# Side-chain swaps in a minibinder against a Bacteroidota epimerase

The target is an epimerase from Bacteroidota.

Target sequence: MAKYCVFGGAGFIGQHVVNKLRVQGHEVIIVGNSRRNDAQHYDWSSLDYIDLKRILKGVEGVINLAYSSTPKTSFDDPIADIRDNLPFAINFFEWMGQFPISRIVMVSTGGAIYGNTNENPTSELAETNPISPYGITKLAVEKYAHMYFKHKGLPVISVRPGNAYGIGQTPFSGQGFIATATYSILENKAISIFGKEGTIRDYIHVEDVAEGIIAALYAGKPGEVYNIGTGIGTSNKTILDYLFKMALGDGFMLPEVYYKELRPFDVLENVLDTTKLTNHSGWRPKIDLSDGVQEYWNHAMAKVSNSSLNKVQWEC

Starting minibinder: NDEEREIARLRKIARRLLTEYFRRRKRRGFNVSAENLRRMFEFLEDFTPEQLRAVIASLERRLR

In silico complex, binder last:
């Protein structure tokens, strides 16, 4: 039994990480935007050094999933993306250096950090040419993590997950095509695809992402960077075909689809090579996309189970 | 066999009701896609009787 602290542990990916650590018999402290004031949950915006000493006492490892923006929202306010995320990340590294923590996992991005690249699947050795403020700031955080590793011996490991999807993902948030398309169908809202068949992404189930983060925590090499993906690229159109077949089979009619020009922050194709994490830890993704999308559809449909609103709103 | 005949019958009904649904929406000024109708027909080819009955029930409610 060990003690872990998860920054952003109440968020989408964080919930799955926290649950997996607890099922393994570990104690987990959550730091996030929670308004709960108990021994298991802390609001990071109000933390001081005395709080950190109490929270981190006896903590073996820390996972930082905390981040306030997405690729889309970072274009709306690039200054807020920097202001809200980069100083916090630097303070986080300074704080971690003051405690005898064995392992630190810093969660970056595999979807936004590489930019448009000809290397497919993209390895961790590829150039990082981000084309969004979000990707640029995430890269800056990785560079600070490396600096603290080199100069202070901070045992930080950076991970670059692909396009996570699954239970707990918020639709209409500026990312998460599967979540947004699912709820567009349930609410009879038109769906936009940017590009001819949309973009191609490495969609990875959030349970596999959480296991990959934990694998990096347990077996990752300090100072290293690891992709967490499937190595399989899937277009927005293919995702819609899965969802449309599921929706029609459950008696939902299909909304209109509009094809639009690519947005300035859209990477055309991003598929991750995850051999490094596999070789270092034995981790591999286990959940097939069709099964994971079916799971998400079933969950979303059940969540709106009294949603005769959607069925009533469909005009003949 | 009897199962194959039942599937074929349900598929015919589902196609007819889908066509009526799209025609009704078009007459009411909604932007409807022939591609979506064709896609729905293609999905029906792989549906079970249970799925076909769900589609039919849903369309009957919408067309009342």
């Amino acid at each position: 039994m060990a003690k872990y602290c998860v920054f952003g542990g109440a968020g989408f990916i964080g919930q799955h990480v926290v649950n997996k650590l607890r099922v393994q018999g570990h104690e987990v402290i959550i730091v996030g935007n929670s308004r709960r004031n108990d021994a298991q949950h802390y609001d990071w915006s109000s933390l001081d050094y005395i709080d950190l000493k109490r929270i981190l006492k006896g903590v073996e490892g820390v996972i930082n999933l905390a981040y306030s923006s997405t690729p889309k929202t970072s274009f709306d306010d690039p200054i807020a993306d920097i202001r809200d995320n980069l100083p916090f990340a630097i303070n986080f590294f300074e704080w971690m250096g003051q405690f005898p923590i064995s392992r630190i996992v810093m969660v970056s991005t595999g979807g936004a950090i590489y930019g448009n690249t000809n290397e497919n699947p993209t390895s961790e050795l590829a150039e990082t040419n981000p084309i969004s403020p979000y990707g640029i700031t995430k890269l800056a955080v990785e560079k600070y993590a490396h600096m603290y590793f080199k100069h202070k011996g901070l045992p930080v490991i950076s991970v670059r997950p692909g396009n996570a999807y699954g239970i707990g993902q918020t639709p209409f948030s500026g990312q998460g095509f599967i979540a947004t398309a699912t709820y567009s169908i349930l609410e009879n809202k038109a769906i936009s695809i940017f590009g001819k068949e949309g973009t191609i992404r490495d969609y990875i189930h959030v349970e596999d992402v959480a296991e990959g983060i934990i694998a990096a925590l347990y077996a990752g090499k300090p100072g290293e960077v690891y992709n967490i993906g499937t190595g399989i690229g899937t277009s927005n159109k293919t995702i819609l075909d899965y969802l449309f077949k599921m929706a029609l089979g459950d008696g939902f009619m299909l909304p209109e689809v509009y094809y639009k020009e690519l947005r300035p922050f859209d990477v055309l194709e991003n598929v991750l090579d995850t051999t490094k994490l596999t070789n270092h830890s034995g981790w591999r993704p286990k959940i097939d996309l069709s099964d994971g999308v079916q799971e998400y559809w079933n969950h979303a449909m059940a969540k709106v189970s009294n949603s005769s609103l959607n069925k009533v709103q469909w005009e003949c | 066999n009897d199962e194959e005949r039942e599937i074929a019958r349900l598929r015919k009904i589902a196609r007819r009701l889908l066509t009526e649904y799209f025609r009704r929406r078009k007459r009411r000024g909604f932007n409807v896609s022939a591609e979506n109708l064709r896609r729905m027909f293609e999905f029906l080819e792989d549906f079970t009787p249970e799925q076909l009955r769900a589609v039919i029930a849903s369309l009957e409610r919408r067309l009342r």

All structures and changes in binding described here are predicted by computation, not measured.

## E50R

What happens when the binder's E50, in helix 3, becomes arginine?

The variant scores above the starting design. E50 has no stable contact with the target, while R50 just reaches the target's D250. So light a touch explains little, but replacing a negative charge with a positive one near an aspartate plausibly helps. E50R is carried forward.

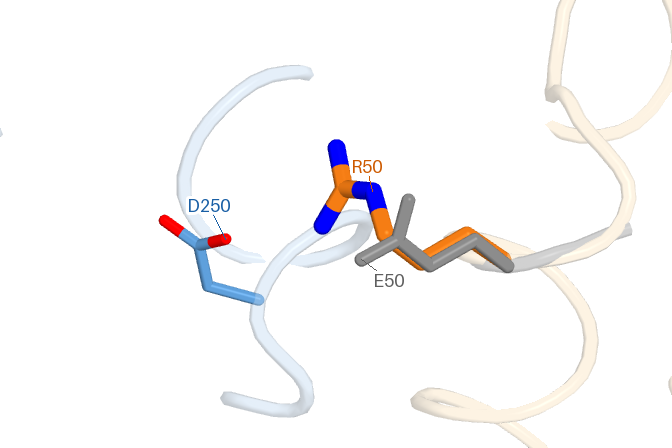
E50R beside the target's D250, with the old side chain in gray, the new one in orange and the target in blue. In every panel, a dashed line is a polar contact in that particular model; some don't hold up in repeat predictions, and the text doesn't count them.

## F43E

How does the binder fare with glutamate in place of F43, in helix 2?

The predicted loss against the best design so far is large. F43 lies against the target's F244, K245 and L248, whereas the variant cannot be placed reliably on the target. Glutamate removes the ring and brings a charge to a mostly nonpolar patch, where shedding its water is probably costly. F43 stays.

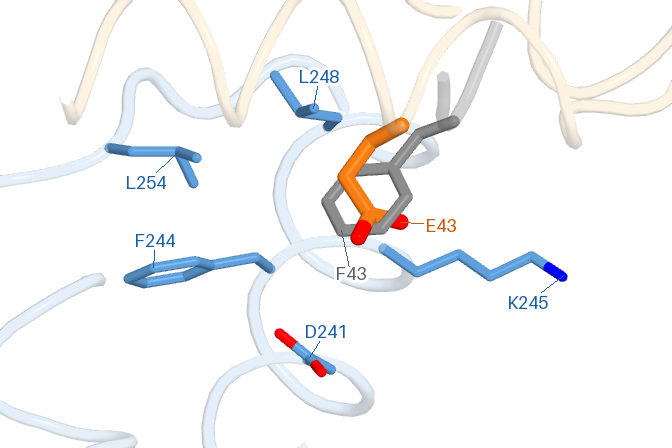
F43E with the target's D241, F244, K245, L248 and L254.

## D46L

What follows from turning the binder's D46, also in helix 2, into leucine?

This swap scores below the best design so far. D46 forms a salt bridge with the target's K245. Leucine still rests against that lysine but cannot pair with its charge, and the nonpolar contact seems a poor substitute. D46 is kept.

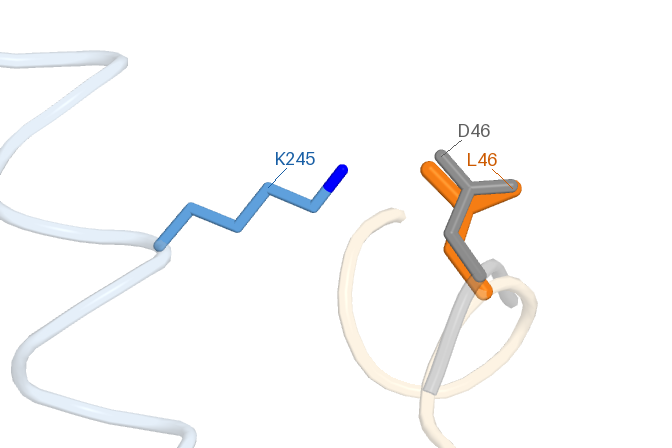
D46L next to the target's K245.

## S33Y

The binder's S33 sits in the loop between helices 1 and 2. What does tyrosine do there?

Its predicted effect is negative. In the best design so far, S33 only brushes the target's E256. Y33 brushes the target's V257 instead, and the binder's F30 settles against E256. These contacts do not clearly explain the loss, though the ring finds little to hold in return for its bulk. The swap is dropped.

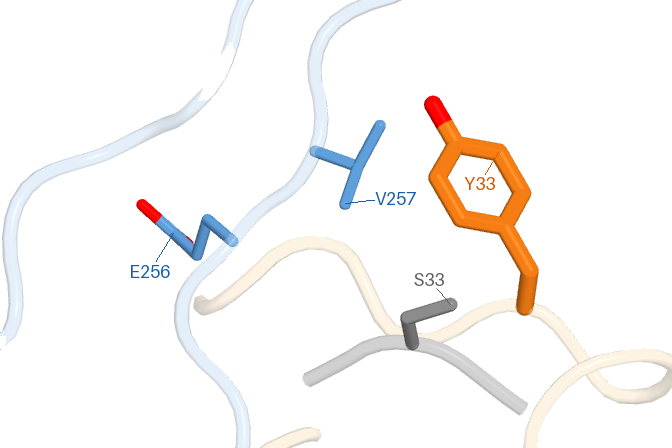
S33Y near the target's E256 and V257.

## F43Y

What if the binder's F43, in helix 2, gains a hydroxyl and becomes tyrosine?

The result is a predicted gain over the best design so far. Y43 keeps the ring's contacts with the target's F244, K245 and L248, adds L254, and forms a hydrogen bond to D241. Elsewhere, the binder's S33 gains a hydrogen bond to the target's E256, and the binder's N36 gains one to the backbone of L254. The binder's R39 loses its salt bridge with D241, but also escapes the nearby positive charge of the target's K237.

Tyrosine probably suits this spot because, unlike glutamate, it covers the nonpolar patch while offering a hydrogen bond donor to the aspartate at its edge. F43Y joins E50R.

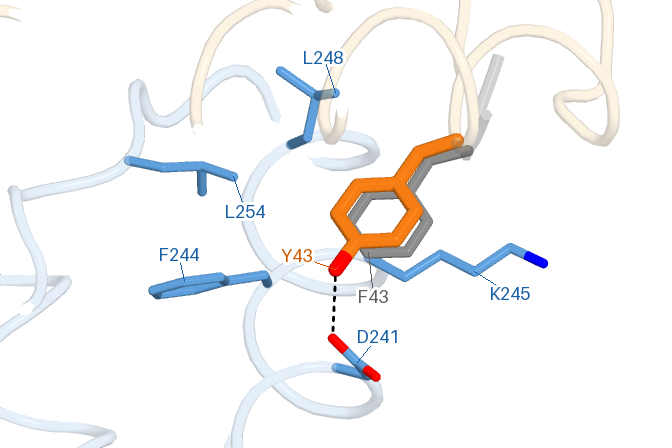
F43Y among the target's D241, F244, K245, L248 and L254.

## R62V

Where does valine in place of the binder's R62, near the end of helix 3, leave the design?

It scores far below the best design so far. R62 lies against the target's M253 and W314, while V62 keeps W314 and trades M253 for C316. The binder's Y21 and L59 also pick up W314, but its S33 and N36 lose hydrogen bonds to the target's E256 and L254. A short, branched side chain may make the binder sit differently, at the expense of those bonds. R62 stays.

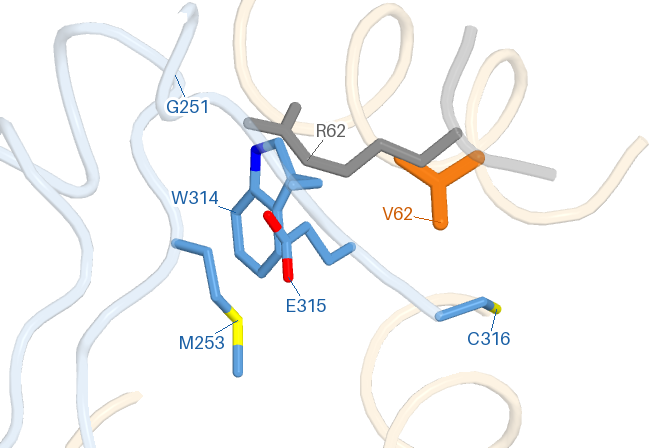
R62V with the target's M253, W314 and C316.

## R25Y and F47H

This step puts tyrosine at the binder's R25, in helix 1, and histidine at its F47, in the loop after helix 2. How does the pair do?

Together they bring a large predicted loss. In the best design so far, R25 donates a hydrogen bond to the backbone of the target's E315, and F47 covers the target's K245, L248 and G249. The variant has no dependable modelled position. Losing the arginine's bond or putting a more polar ring on L248 could each be responsible, and the step cannot separate them. Neither swap is kept.

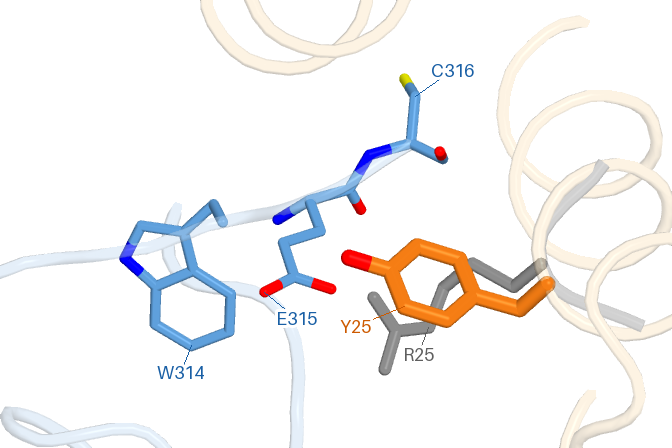
R25Y, laid onto the earlier design's pose, with the target's W314, E315 and C316.

## F47W

What does tryptophan do at the binder's loop position 47, with nothing else changed?

The predicted effect is strongly negative. Phenylalanine fits against the target's K245, L248 and G249, but with tryptophan no convincing complex emerges. Both side chains are aromatic, so the likely problem is shape: the fused rings may be too broad to sit this close to the target's helix. F47 remains.

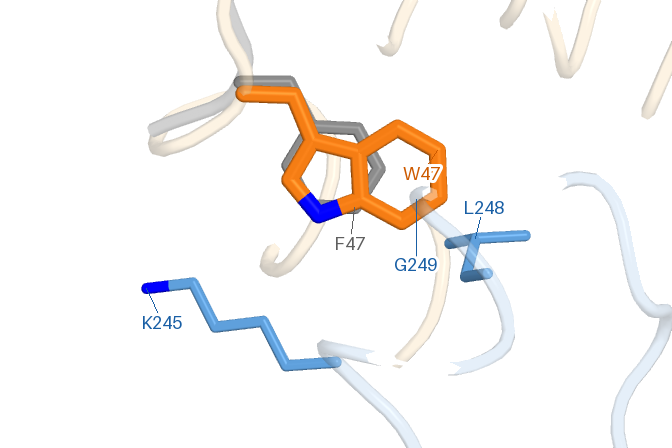
F47W, overlaid on the earlier design's pose, with the target's K245, L248 and G249.

## R62K

How does lysine compare with arginine at the binder's position 62, in helix 3?

The variant scores about level with the best design so far. K62 touches the target's M253 and W314, just as R62 does. Set beside valine, this suggests that the position needs a long, flexible side chain, perhaps also a positive charge, but not arginine's particular head group. With no predicted gain, R62 is retained.

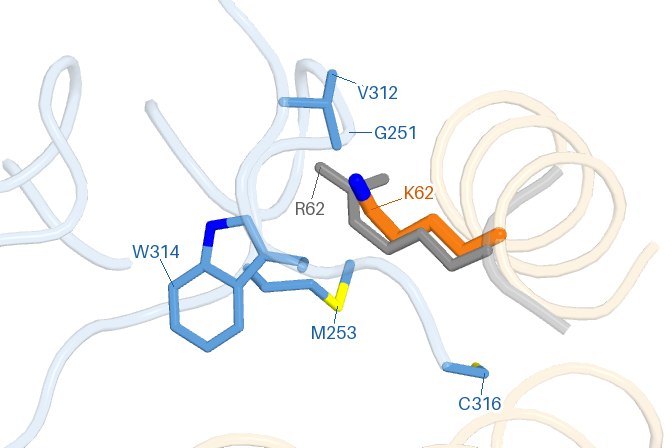
R62K with the target's M253, W314 and neighboring residues.

## N31P and L59A

What comes of placing proline at the binder's N31, in the first loop, together with alanine at its L59, in helix 3?

The pair scores above the best design so far. N31's hydrogen bond to the target's Y258 gives way to a glancing contact of proline with E256 and Y258. L59 rests on the target's M253, which alanine hardly reaches, and the binder's L18 now meets that methionine.

Both changed positions lose direct contact, so the contacts do not readily explain the gain. Proline may stiffen the loop, or alanine may make room for L18, but neither swap is tested alone. Both are carried forward with E50R and F43Y.

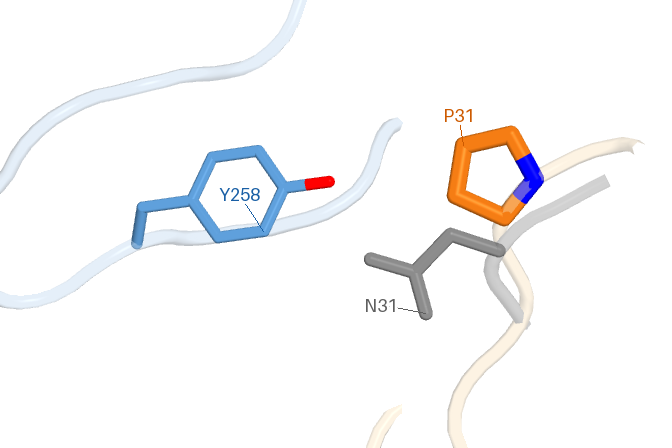
N31P beside the target's Y258.

## F47Y

What is the effect of tyrosine in place of the binder's loop residue F47?

The predicted effect is roughly neutral. Y47 keeps the contacts with the target's K245, L248 and G249 and adds hydrogen bonds to the backbones of K245 and G249. The binder's P31 and D46 gain packing against the target's E256 and K245, respectively. However, its S33 and N36 lose hydrogen bonds to E256, and its Y43 leaves the target's L254.

These changes may cancel. The site seems to accept a single six-membered ring more readily than tryptophan's pair. F47 stays.

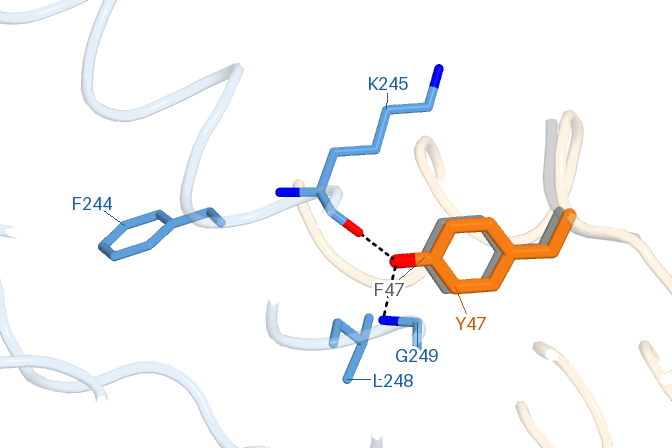
F47Y with the target's F244, K245, L248 and G249.

## L18F and R28W

How does the binder respond when L18 becomes phenylalanine and R28 becomes tryptophan, both in helix 1?

It scores far below the best design so far. Position 18 shifts from the target's M253 to L248. R28's hydrogen bond to the backbone of the target's C316 disappears, and W28 finds no lasting partner. The binder's N36 and Q51 also lose their respective contacts with the target's E256 and G249. Crowding at the center, the missing arginine or both could be the cause. The pair is discarded.

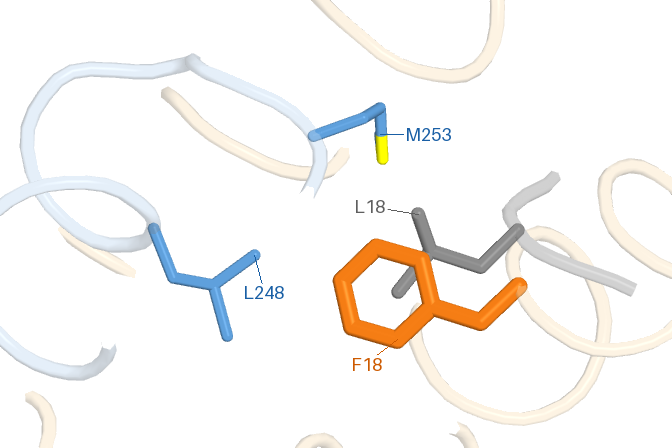
L18F with the target's L248 and M253.

## V55Y

Suppose the binder's V55, in helix 3, becomes tyrosine. What changes?

A large predicted loss follows. V55 sits against the target's L248, and the tyrosine variant cannot be positioned with any certainty. The binder's M40, Y43 and F47 already gather around that leucine, so there is probably no room for another ring. V55 is kept.

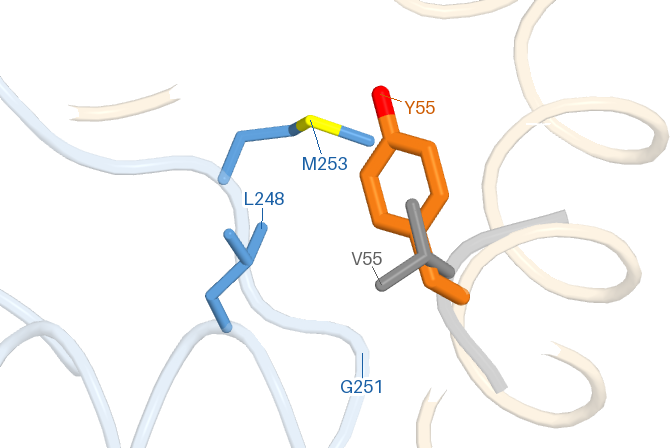
V55Y, laid onto the earlier design's pose, with the target's L248, G251 and M253.

## Y43A

What does alanine do in place of the binder's Y43, in helix 2?

The variant scores far below the best design so far. Alanine touches only the target's K245, giving up F244, L248, L254 and the hydrogen bond to D241. The binder's R25, S33 and N36 lose hydrogen bonds too. Its R39 regains the salt bridge with D241 and bonds to the target's Y259, and its P31 meets the target's E256, but these do not compensate. With the glutamate result, this points to the aromatic ring as an anchor. Y43 stays.

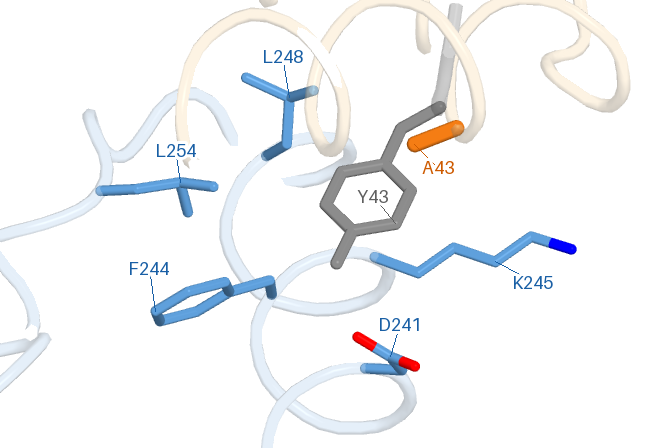
Y43A among the target's D241, F244, K245, L248 and L254.

## Y21F and Q51H

This step changes the binder's Y21, in helix 1, to phenylalanine and its Q51, in helix 3, to histidine. What is the result?

The predicted effect is negative. Y21 contacts the target's M253 and C316, while F21 retains only M253. H51 lies on the target's G249, as Q51 does. The lost C316 contact is the visible difference, but histidine may carry a cost of its own, so the cause remains open. Neither swap is adopted.

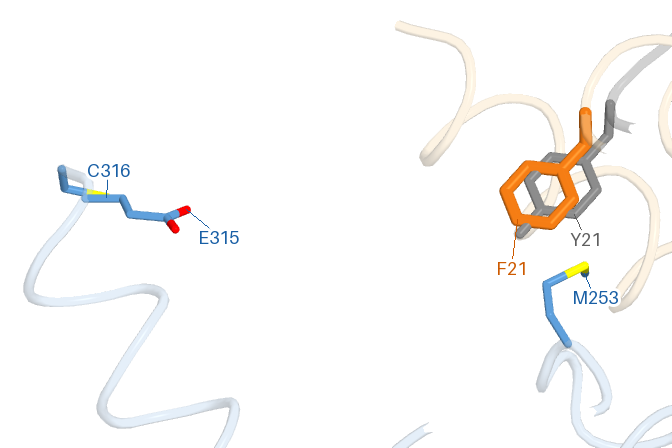
Y21F with the target's M253, E315 and C316.

## L44I

How does isoleucine compare with the binder's L44, in helix 2?

The two designs score about the same. Either side chain only grazes the target's L248, which may be why moving the branch point matters little. The binder's R25 and N36 lose hydrogen bonds to the target's E315 and E256 without a clear penalty. L44 is retained.

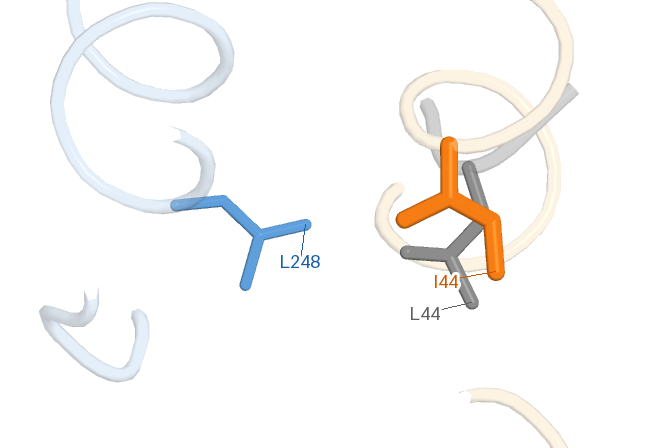
L44I near the target's L248.

## F30E

What happens with glutamate at the binder's F30, in the first loop?

There is essentially no predicted change from the best design so far. F30 skims the target's E315 and C316, and E30 makes no persistent contact. The binder's Y21 also loses its contact with C316, and its R25 the bond to E315. Unlike the ring at position 43, this peripheral one appears to contribute little. The swap is not carried forward.

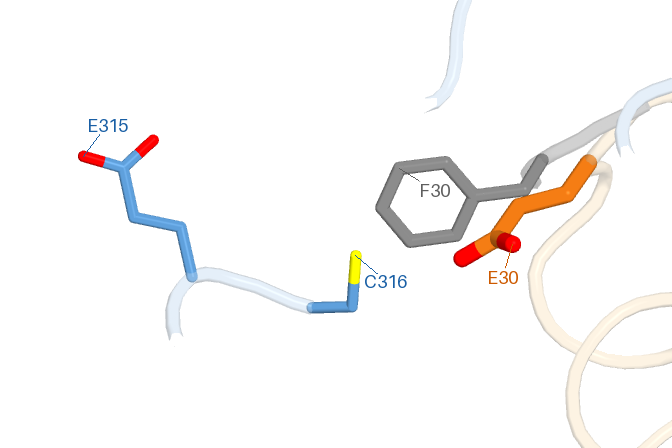
F30E near the target's E315 and C316.

## E50R, F43Y, N31P and L59A together

The best design overall carries these four swaps and scores far above the starting design, with a confidently predicted interface.

Final sequence: NDEEREIARLRKIARRLLTEYFRRRKRRGFPVSAENLRRMFEYLEDFTPRQLRAVIASAERRLR

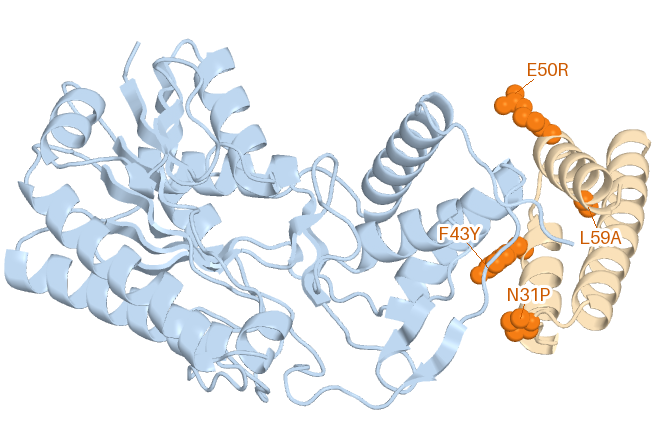
The final complex, with the target in pale blue, the binder in pale orange and the side chains that differ from the start as orange spheres.

## What this target wants from a binder

The predictions favor closely fitted nonpolar cover over the target's F244, L248, M253 and L254. Binder position 43 needs an aromatic ring, and tyrosine does best among those tried, probably because it also reaches the target's D241. Position 47 takes phenylalanine or tyrosine, and position 55 suits compact valine. The binder's M40, never varied, and its L18 and Y21 complete this surface.

Around that center, the predictions favor aspartate at binder position 46 for the target's K245, arginine over glutamate at 50 near the target's D250, and arginine or lysine at 62 along the target's M253 and W314. They also prefer serine to tyrosine at 33, and favor P31 with A59 as a pair. Positions 30 and 44 tolerate the swaps tried.

The changes to avoid, judging by the large predicted losses from single swaps, are removing the ring at 43, putting tryptophan at 47 or tyrosine at 55, and shortening 62 to valine.